# Mutating a nanobody against an Oceanobacillus DUF2922 protein

The starting design was a 122-residue nanobody aimed at a DUF2922 domain-containing protein from Oceanobacillus.

Target sequence: MKITYSILYKNGHEDIVVQPLNDDNFKRIQKINGVIQTSIENNLDGRVTIGDESTDVKTIRLSEVARVHYQFSEE

Starting nanobody: QVQLQESGGGLVQAGGSLRLSCAASGTLGYVLGRGWYRQAPGKERELVASIFSSGSTNYADSVKGRFTISRDNAKNTVYLQMNSLKPEDTAVYYCAVRRLLNPPSLSEKTYWGQGTQVTVSS

Predicted complex (target, then binder):
């Protein structure tokens, strides 16, 4: 199980970040998604770190984000 | 629209074994996990065993070493092997599916079977 973030920045650049979901990280990812929603909705300067912790992560400055698209996928 | 069909319950003597099955049908979507819960008369429903989409398992302390949860994804079926049964295991057993509904919030909804009676006589 994975969640894929497609992040559009205010300057027009995009990132695609794949976040694994498991029983160890599920609650943490719920909180991260809450921070994303709150920061975009209220125009706050927040930061989140998402991705595969062992291979590829990104730290996202949420004040620079215009939109996030979320998708589930199986392995 | 998830439908769950349980089978395998019944009457068994203490020390005996039973195997519960739960076949899922309908639109499952993305499934976080599946599990078995039980409810004895006058008690709250409690978790017995669960299996997450990754295959990780969790058990109630009272059943560890005696019960095993497993799955057959091709049949959309989850099993509970119950060994060394005790009278305190007597309950209605419910299977459950934890369905993931909303990617942004990671919200979930639990769907329940009708229950199957397990009675362990001394």
């Amino acid at each position: 199980m994975k969640i894929t973030y497609s992040i559009l920045y205010k300057n027009g650049h995009e990132d695609i970040v794949v976040q694994p979901l498991n029983d160890d990280n599920f609650k943490r990812i719920q909180k991260i998604n809450g921070v994303i929603q709150t920061s975009i909705e209220n125009n706050l300067d927040g930061r989140v770190t998402i991705g595969d912790e062992s291979t590829d992560v990104k730290t996202i400055r949420l004040s620079e984000v215009a939109r996030v698209h979320y998708q589930f996928s199986e392995e | 629209q998830v439908q769950l069909q349980e089978s395998g319950g019944g009457l068994v003597q203490a020390g005996g074994s039973l195997r519960l099955s739960c076949a899922a049908s309908g639109t499952l979507g993305y499934v976080l996990g599946r599990g078995w819960y039980r409810q004895a008369p006058g008690k709250e429903r409690e978790l017995v065993a669960s299996i997450f989409s990754s295959g990780s398992t969790n058990y109630a302390d009272s059943v560890k070493g005696r019960f095993t949860i497993s799955r057959d994804n091709a049949k959309n079926t989850v099993y509970l092997q119950m060994n060394s049964l005790k009278p305190e295991d007597t309950a209605v057993y419910y299977c459950a599916v934890r369905r993931l509904l909303n990617p942004p919030s990671l919200s979930e909804k639990t769907y329940w079977g009708q229950g199957t009676q397990v009675t362990v006589s001394s």

All structures and binding outcomes here were predicted by computer rather than measured. Numbering runs sequentially along each chain, without an antibody scheme.

The nanobody sat across a helix, a strand and nearby loops of the target. In CDR3, Leu100 and Leu106 both touched target Phe26, on the helix, and Phe72, on the strand. Pro103 and Pro104 rested on target Tyr70 and hydrogen-bonded through their backbones to Asn33. From CDR1, Tyr30 lay along the target's C-terminal residues and Leu32 met Phe26, while Phe52 in CDR2 touched target Asn22 and Asp23.

## Leu100Tyr

Introduced into this binder, Leu100Tyr was a predicted setback for binding. The CDR3 leucine had contacted target Phe26 and Phe72, but the mutant could not be placed reliably. A rigid ring with a polar tip may have fitted poorly beside those phenylalanines.

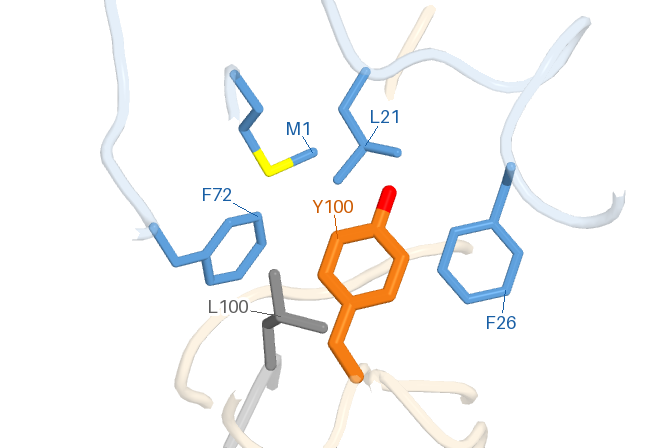
Leu100Tyr with target Met1, Leu21, Phe26 and Phe72, showing the old side chain in gray, the new one in orange and the target in blue. These views use one predicted model apiece and draw its polar contacts as dashes; the text follows the consensus of the predictions, so the two can differ.

## Leu100Met

What Leu100Met did, basically, was reduce predicted binding. Again the pose was uncertain. Methionine is hydrophobic like leucine, but longer and unbranched, which suggested that shape mattered beside target Phe26. The starting design stayed in place.

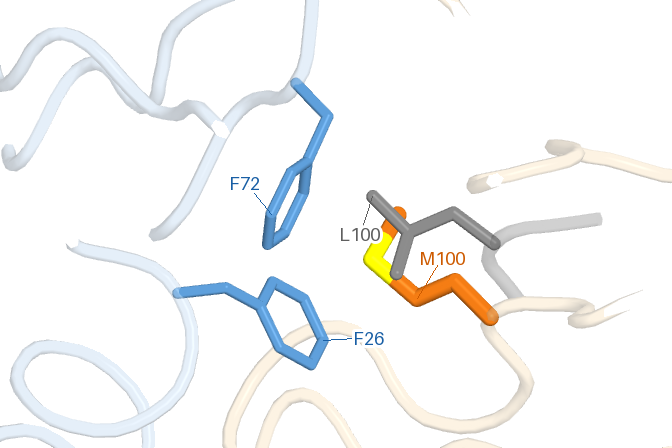
Leu100Met with target Phe26 and Phe72.

## Tyr30Pro and Phe52Met

The mutant with Tyr30Pro and Phe52Met seemed, in the model, to bind about as strongly as the starting design, and was not kept. Proline still touched target Phe72 but gave up tyrosine's hydrogen bond and its contacts with Met1, Ser73 and Glu74. Methionine kept target Asp23 and lost Asn22. New contacts, from binder Leu32 to target Asp23 and binder Pro104 to target Gln37, may have compensated.

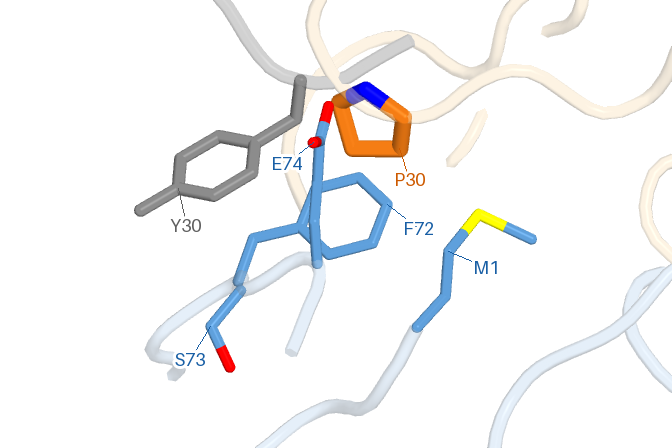
Tyr30Pro with target Met1, Phe72, Ser73 and Glu74.

## Pro103Phe

Pro103Phe left the nanobody a stronger predicted binder. This CDR3 position lost its backbone hydrogen bond to target Asn33, but the ring kept Tyr70 and Phe72 and also reached Ile3 and Gln71. A broad aromatic side chain plausibly covered the strand better than proline. This became the best design so far.

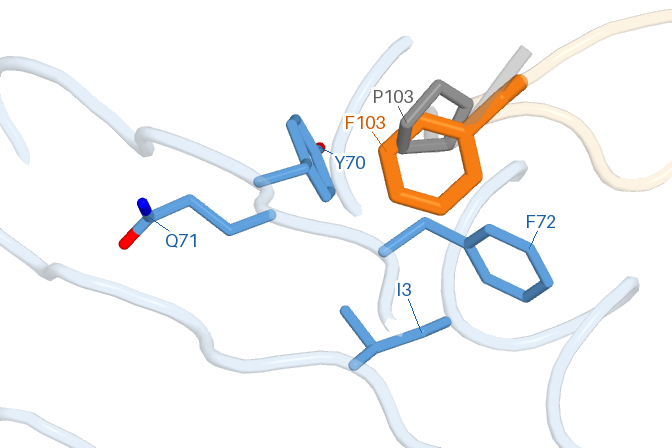
Pro103Phe with target Ile3, Tyr70, Gln71 and Phe72.

## Gly29Ser and Leu100Ile

It would seem that Gly29Ser and Leu100Ile left predicted affinity higher. In CDR1, serine only grazed target Glu74, which glycine had not steadily touched, and binder Tyr30 gained a backbone hydrogen bond to that residue. Leu100 had by now been touching just target Phe72, whereas isoleucine met Met1 and Phe26. Its branch near the backbone may have suited that hydrophobic patch, though neither mutation was tested alone. Both were carried forward.

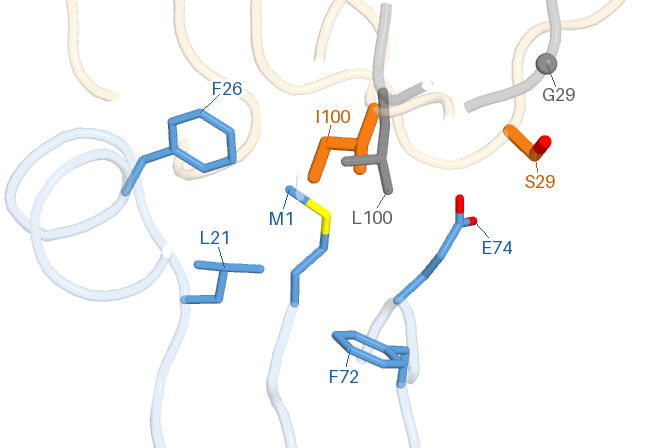
Leu100Ile and Gly29Ser with target Met1, Leu21, Phe26, Phe72 and Glu74.

## Tyr30Asn and Ile100Glu

Introduced together, Tyr30Asn and Ile100Glu were a large predicted setback, and no dependable pose emerged. The pair removed a ring from target Phe72, Ser73 and Glu74 and replaced the hydrophobic partner of Met1 and Phe26 with a charge. Either change could have been costly.

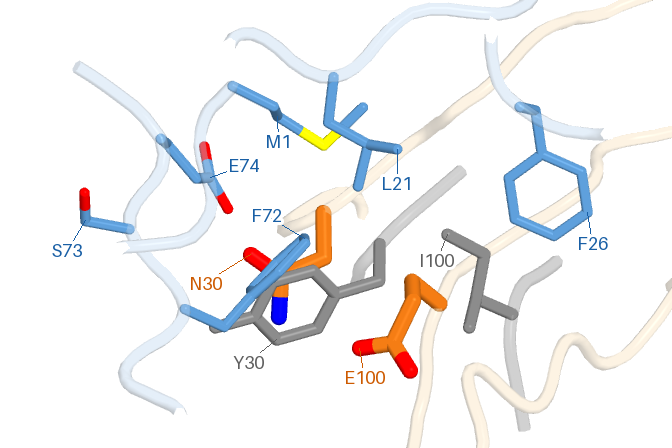
Tyr30Asn and Ile100Glu with target Met1, Leu21, Phe26, Phe72, Ser73 and Glu74.

## Tyr30Phe and Ser54Gly

Tyr30Phe and Ser54Gly basically left predicted binding as it was, and were not adopted. Phenylalanine lost the hydrogen bond to the backbone of target Phe72, but kept the packing and added Met1. Position 54, in CDR2, made no lasting contact either way. Tyrosine's hydroxyl appeared dispensable here.

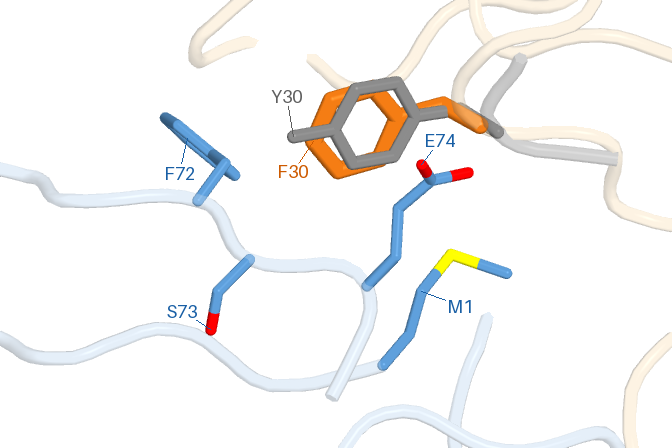
Tyr30Phe with target Met1, Phe72, Ser73 and Glu74.

## Ile100Met and Pro104Leu

The Ile100Met and Pro104Leu mutant was predicted to bind far less strongly than the best design so far. Methionine traded target Met1 for Phe72. Leucine at 104 kept the backbone bond to target Asn33 but exchanged Phe72 for Gln37, and binder Leu106 also lost Phe72. Removing proline may have loosened CDR3, although methionine at 100 had already fared poorly alone.

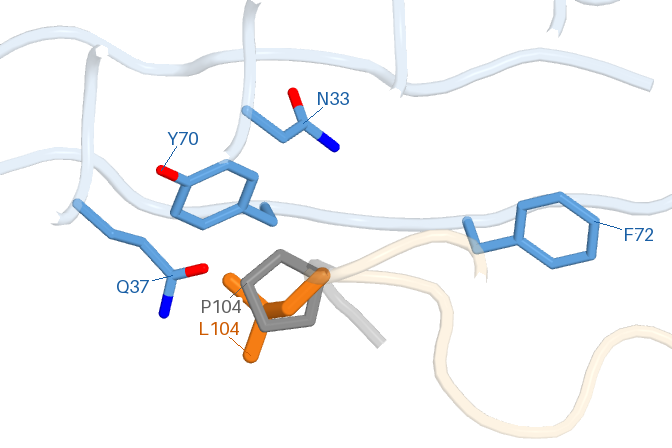
Pro104Leu with target Asn33, Gln37, Tyr70 and Phe72.

## Leu32Ile

Leu32Ile left the nanobody an equally good binder by prediction. This CDR1 residue kept target Phe26 and added Met1, so a similarly sized hydrophobic side chain apparently served just as well. Leucine was retained.

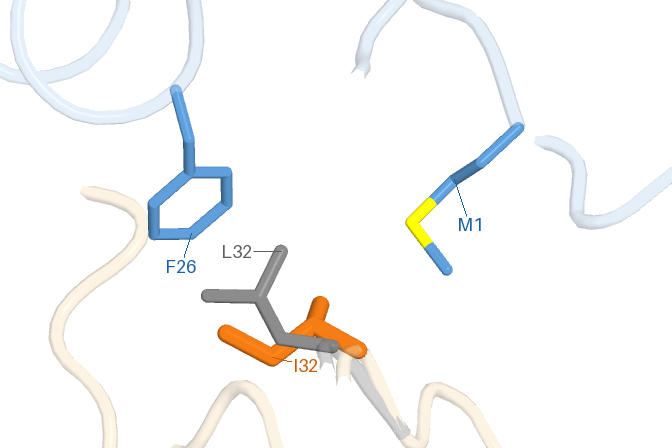
Leu32Ile with target Met1 and Phe26.

## Ser29Arg and Ile100Trp

Ser29Arg and Ile100Trp appeared to leave predicted affinity lower. Arginine formed no steady pairing with target Glu74 despite their opposite charges, and binder Tyr30 lost its hold on that glutamate. Tryptophan touched target Phe26 and Phe72 instead of Met1 and Phe26. Its bulk may have shifted the loops, and binder Phe103's added strand contacts did not make up the difference.

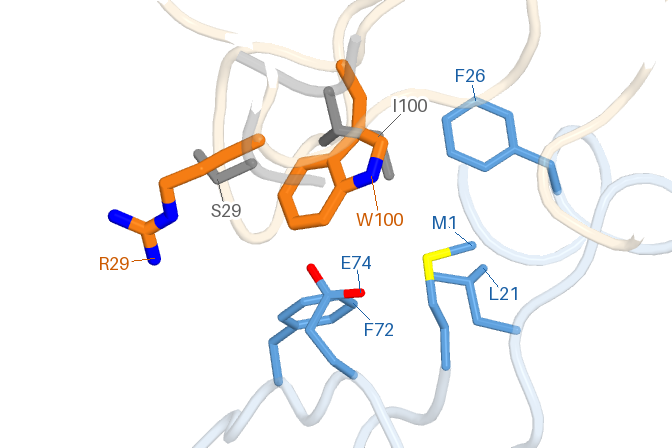
Ile100Trp and Ser29Arg with target Met1, Leu21, Phe26, Phe72 and Glu74.

## Leu106Glu and Ser107Gly

In this binder, Leu106Glu and Ser107Gly were a major setback for predicted binding, leaving the pose unresolved. In CDR3, Leu106 had nestled among target Leu21, Phe26, Ile29, Gln30 and Phe72, while Ser107 only brushed Gln30. Burying a charge in that largely nonpolar spot was the likelier problem, though glycine could also have loosened the loop.

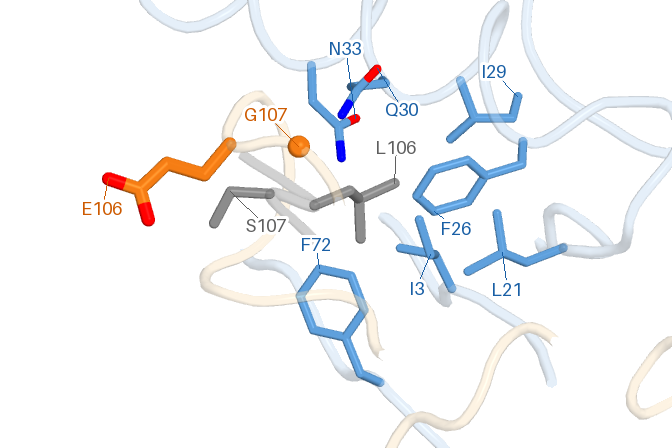
Leu106Glu and Ser107Gly laid onto the earlier design's pose, with target Ile3, Leu21, Phe26, Ile29, Gln30, Asn33 and Phe72.

## Ser107Asp and Glu108Asp

What Ser107Asp and Glu108Asp did was leave predicted binding about the same. Position 107 still skimmed target Gln30. The shorter acid at 108, also in CDR3, kept target Phe26 and added a hydrogen bond to Gln30, perhaps worth little where water could compete. Neither mutation was kept.

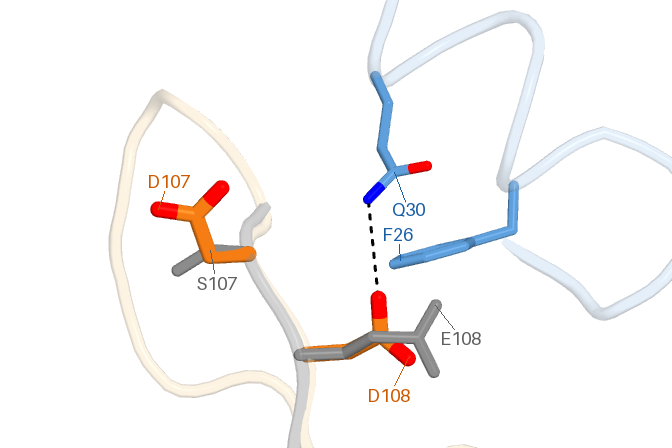
Glu108Asp and Ser107Asp with target Phe26 and Gln30.

## Ser56His and Ser107Leu

The Ser56His and Ser107Leu mutant seemed to bind less strongly in the model than the best design so far. Position 56, in CDR2, had no steady target contact before or after, and leucine at 107 brushed target Gln30 just as serine had. The contacts did not explain the drop.

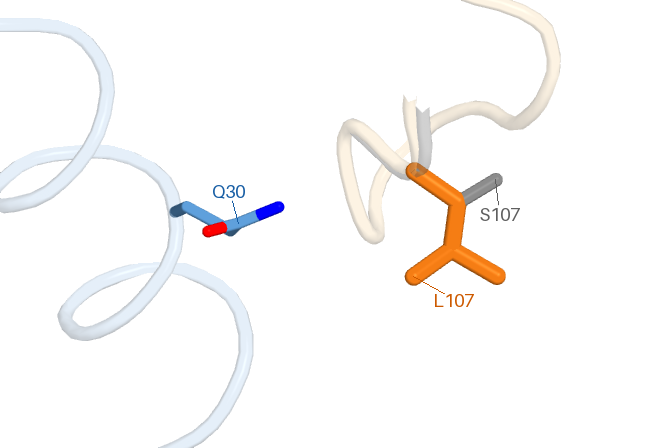
Ser107Leu with target Gln30.

## Arg98Thr and Leu101Val

Arg98Thr and Leu101Val made the nanobody a stronger predicted binder. Neither CDR3 position steadily touched the target, before or after, so the effect was probably indirect, perhaps through loop shape. Binder Tyr30 gained a hydrogen bond to the backbone of target Ser73, and binder Ser54 a backbone bond to target Asp23. Binder Ile100 picked up target Leu21, while binder Leu106 let go of Leu21 and Ile29. The pair went into the best design so far.

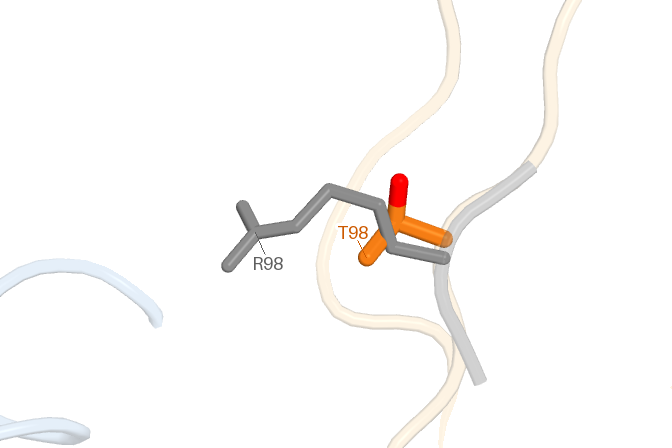
Arg98Thr, with no target residue close enough to be drawn.

## Phe103Leu and Ser107Glu

It would seem that Phe103Leu and Ser107Glu left predicted affinity much lower. Leucine still touched target Phe72, but binder Pro104 and Leu106 both slipped off it. Glutamate lost serine's faint contacts with target Phe26 and Gln30. The ring at 103 may have helped seat its neighbours, though the glutamate could share the blame.

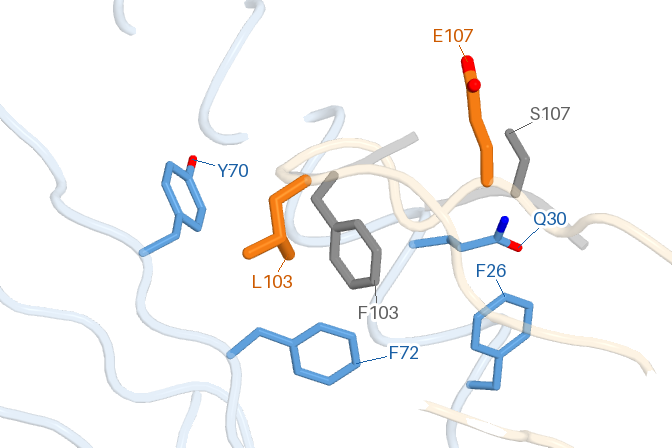
Phe103Leu and Ser107Glu with target Phe26, Gln30, Tyr70 and Phe72.

## Tyr30Asn

Introduced alone, Tyr30Asn was a predicted setback. Asparagine kept target Met1 and the backbone bond to Glu74, but lost the packing along Phe72, Ser73 and Glu74 and the other hydrogen bonds. A small polar group probably covered this surface poorly. Proline had been tolerated in an earlier design, so nonpolar character may have mattered more than the ring itself.

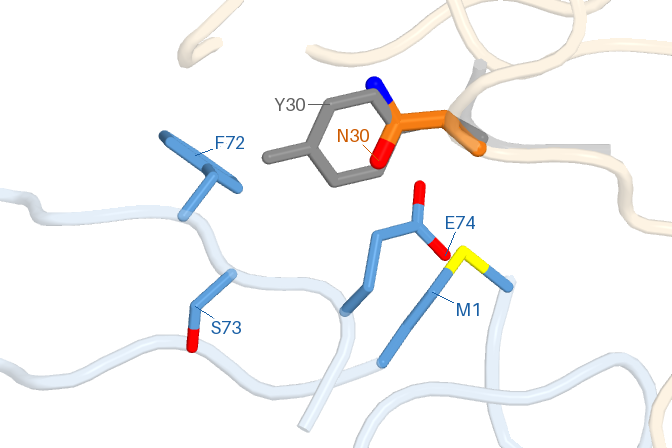
Tyr30Asn with target Met1, Phe72, Ser73 and Glu74.

## Ile100Pro and Glu108Ser

What Ile100Pro and Glu108Ser did was sharply reduce predicted binding, with no trustworthy pose. Isoleucine had contacted target Met1, Leu21 and Phe26, and glutamate had leaned on Phe26. Both mutations trimmed partners of that ring, and proline may also have distorted CDR3.

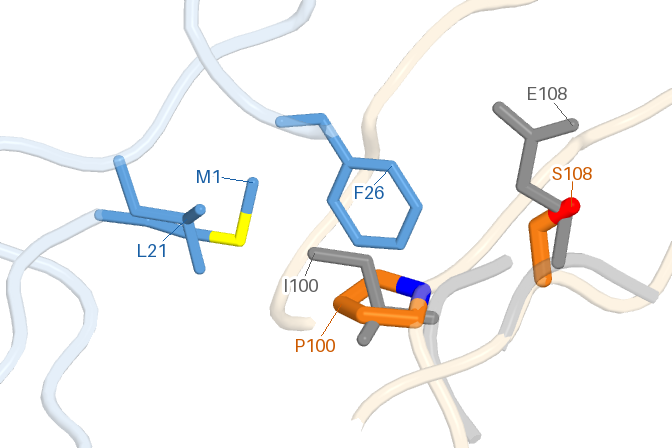
Ile100Pro and Glu108Ser with target Met1, Leu21 and Phe26.

## Leu32Phe

The Leu32Phe mutant was expected to bind less strongly than the best design so far. The ring kept target Phe26 and added Met1, Asn22 and Asp23, but binder Ser54 lost its backbone bond to Asp23 and binder Ile100 lost target Leu21. The extra bulk probably pushed useful contacts apart.

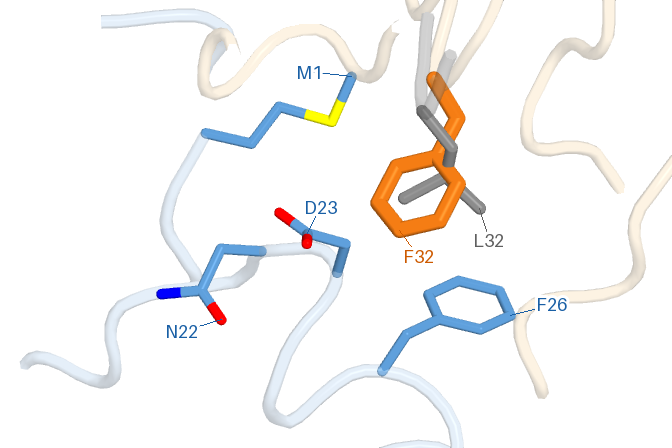
Leu32Phe with target Met1, Asn22, Asp23 and Phe26.

## The final design and what the target wants

The overall best design carried Gly29Ser, Arg98Thr, Leu100Ile, Leu101Val and Pro103Phe. It was predicted to bind far better than the start, with a confidently modelled interface.

Final nanobody: QVQLQESGGGLVQAGGSLRLSCAASGTLSYVLGRGWYRQAPGKERELVASIFSSGSTNYADSVKGRFTISRDNAKNTVYLQMNSLKPEDTAVYYCAVTRIVNFPSLSEKTYWGQGTQVTVSS

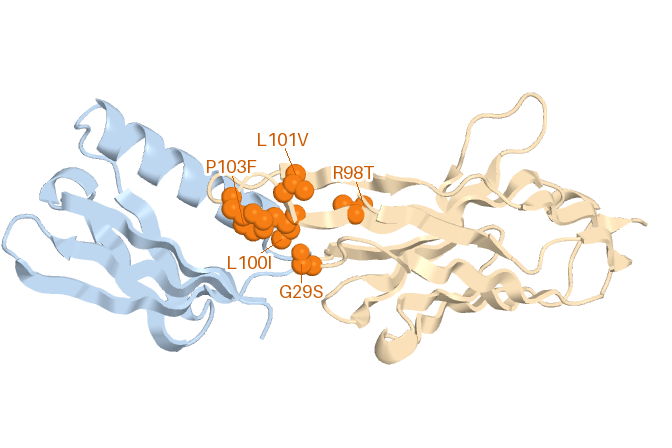
The whole final complex, with the target in pale blue, the binder in pale orange and side chains that differ from the start as orange spheres.

The predictions favored well-fitted hydrophobic cover over target Phe26 and Phe72. On the binder, that meant a compact, branched residue at 100, phenylalanine at 103, proline at 104 and leucine at 106, although the evidence for the last two came from paired mutations. The backbones of 104 and 106 hydrogen-bonded to target Asn33 and Gln30. Tyrosine or phenylalanine suited binder position 30, along the target's C-terminus, and leucine or isoleucine suited 32. At the edge, binder Phe52 and Ser54 met target Asp23, and Glu108 rested on target Phe26. Threonine at 98 with valine at 101 was favored without direct contact.

The predictions argued against large rings at binder positions 32 and 100, methionine at 100 and asparagine at 30. Less directly, they disfavored a charge at 100 or 106 and proline at 100. Extra contacts alone were a poor guide: the modelled fit around the target's two phenylalanines appeared to matter more.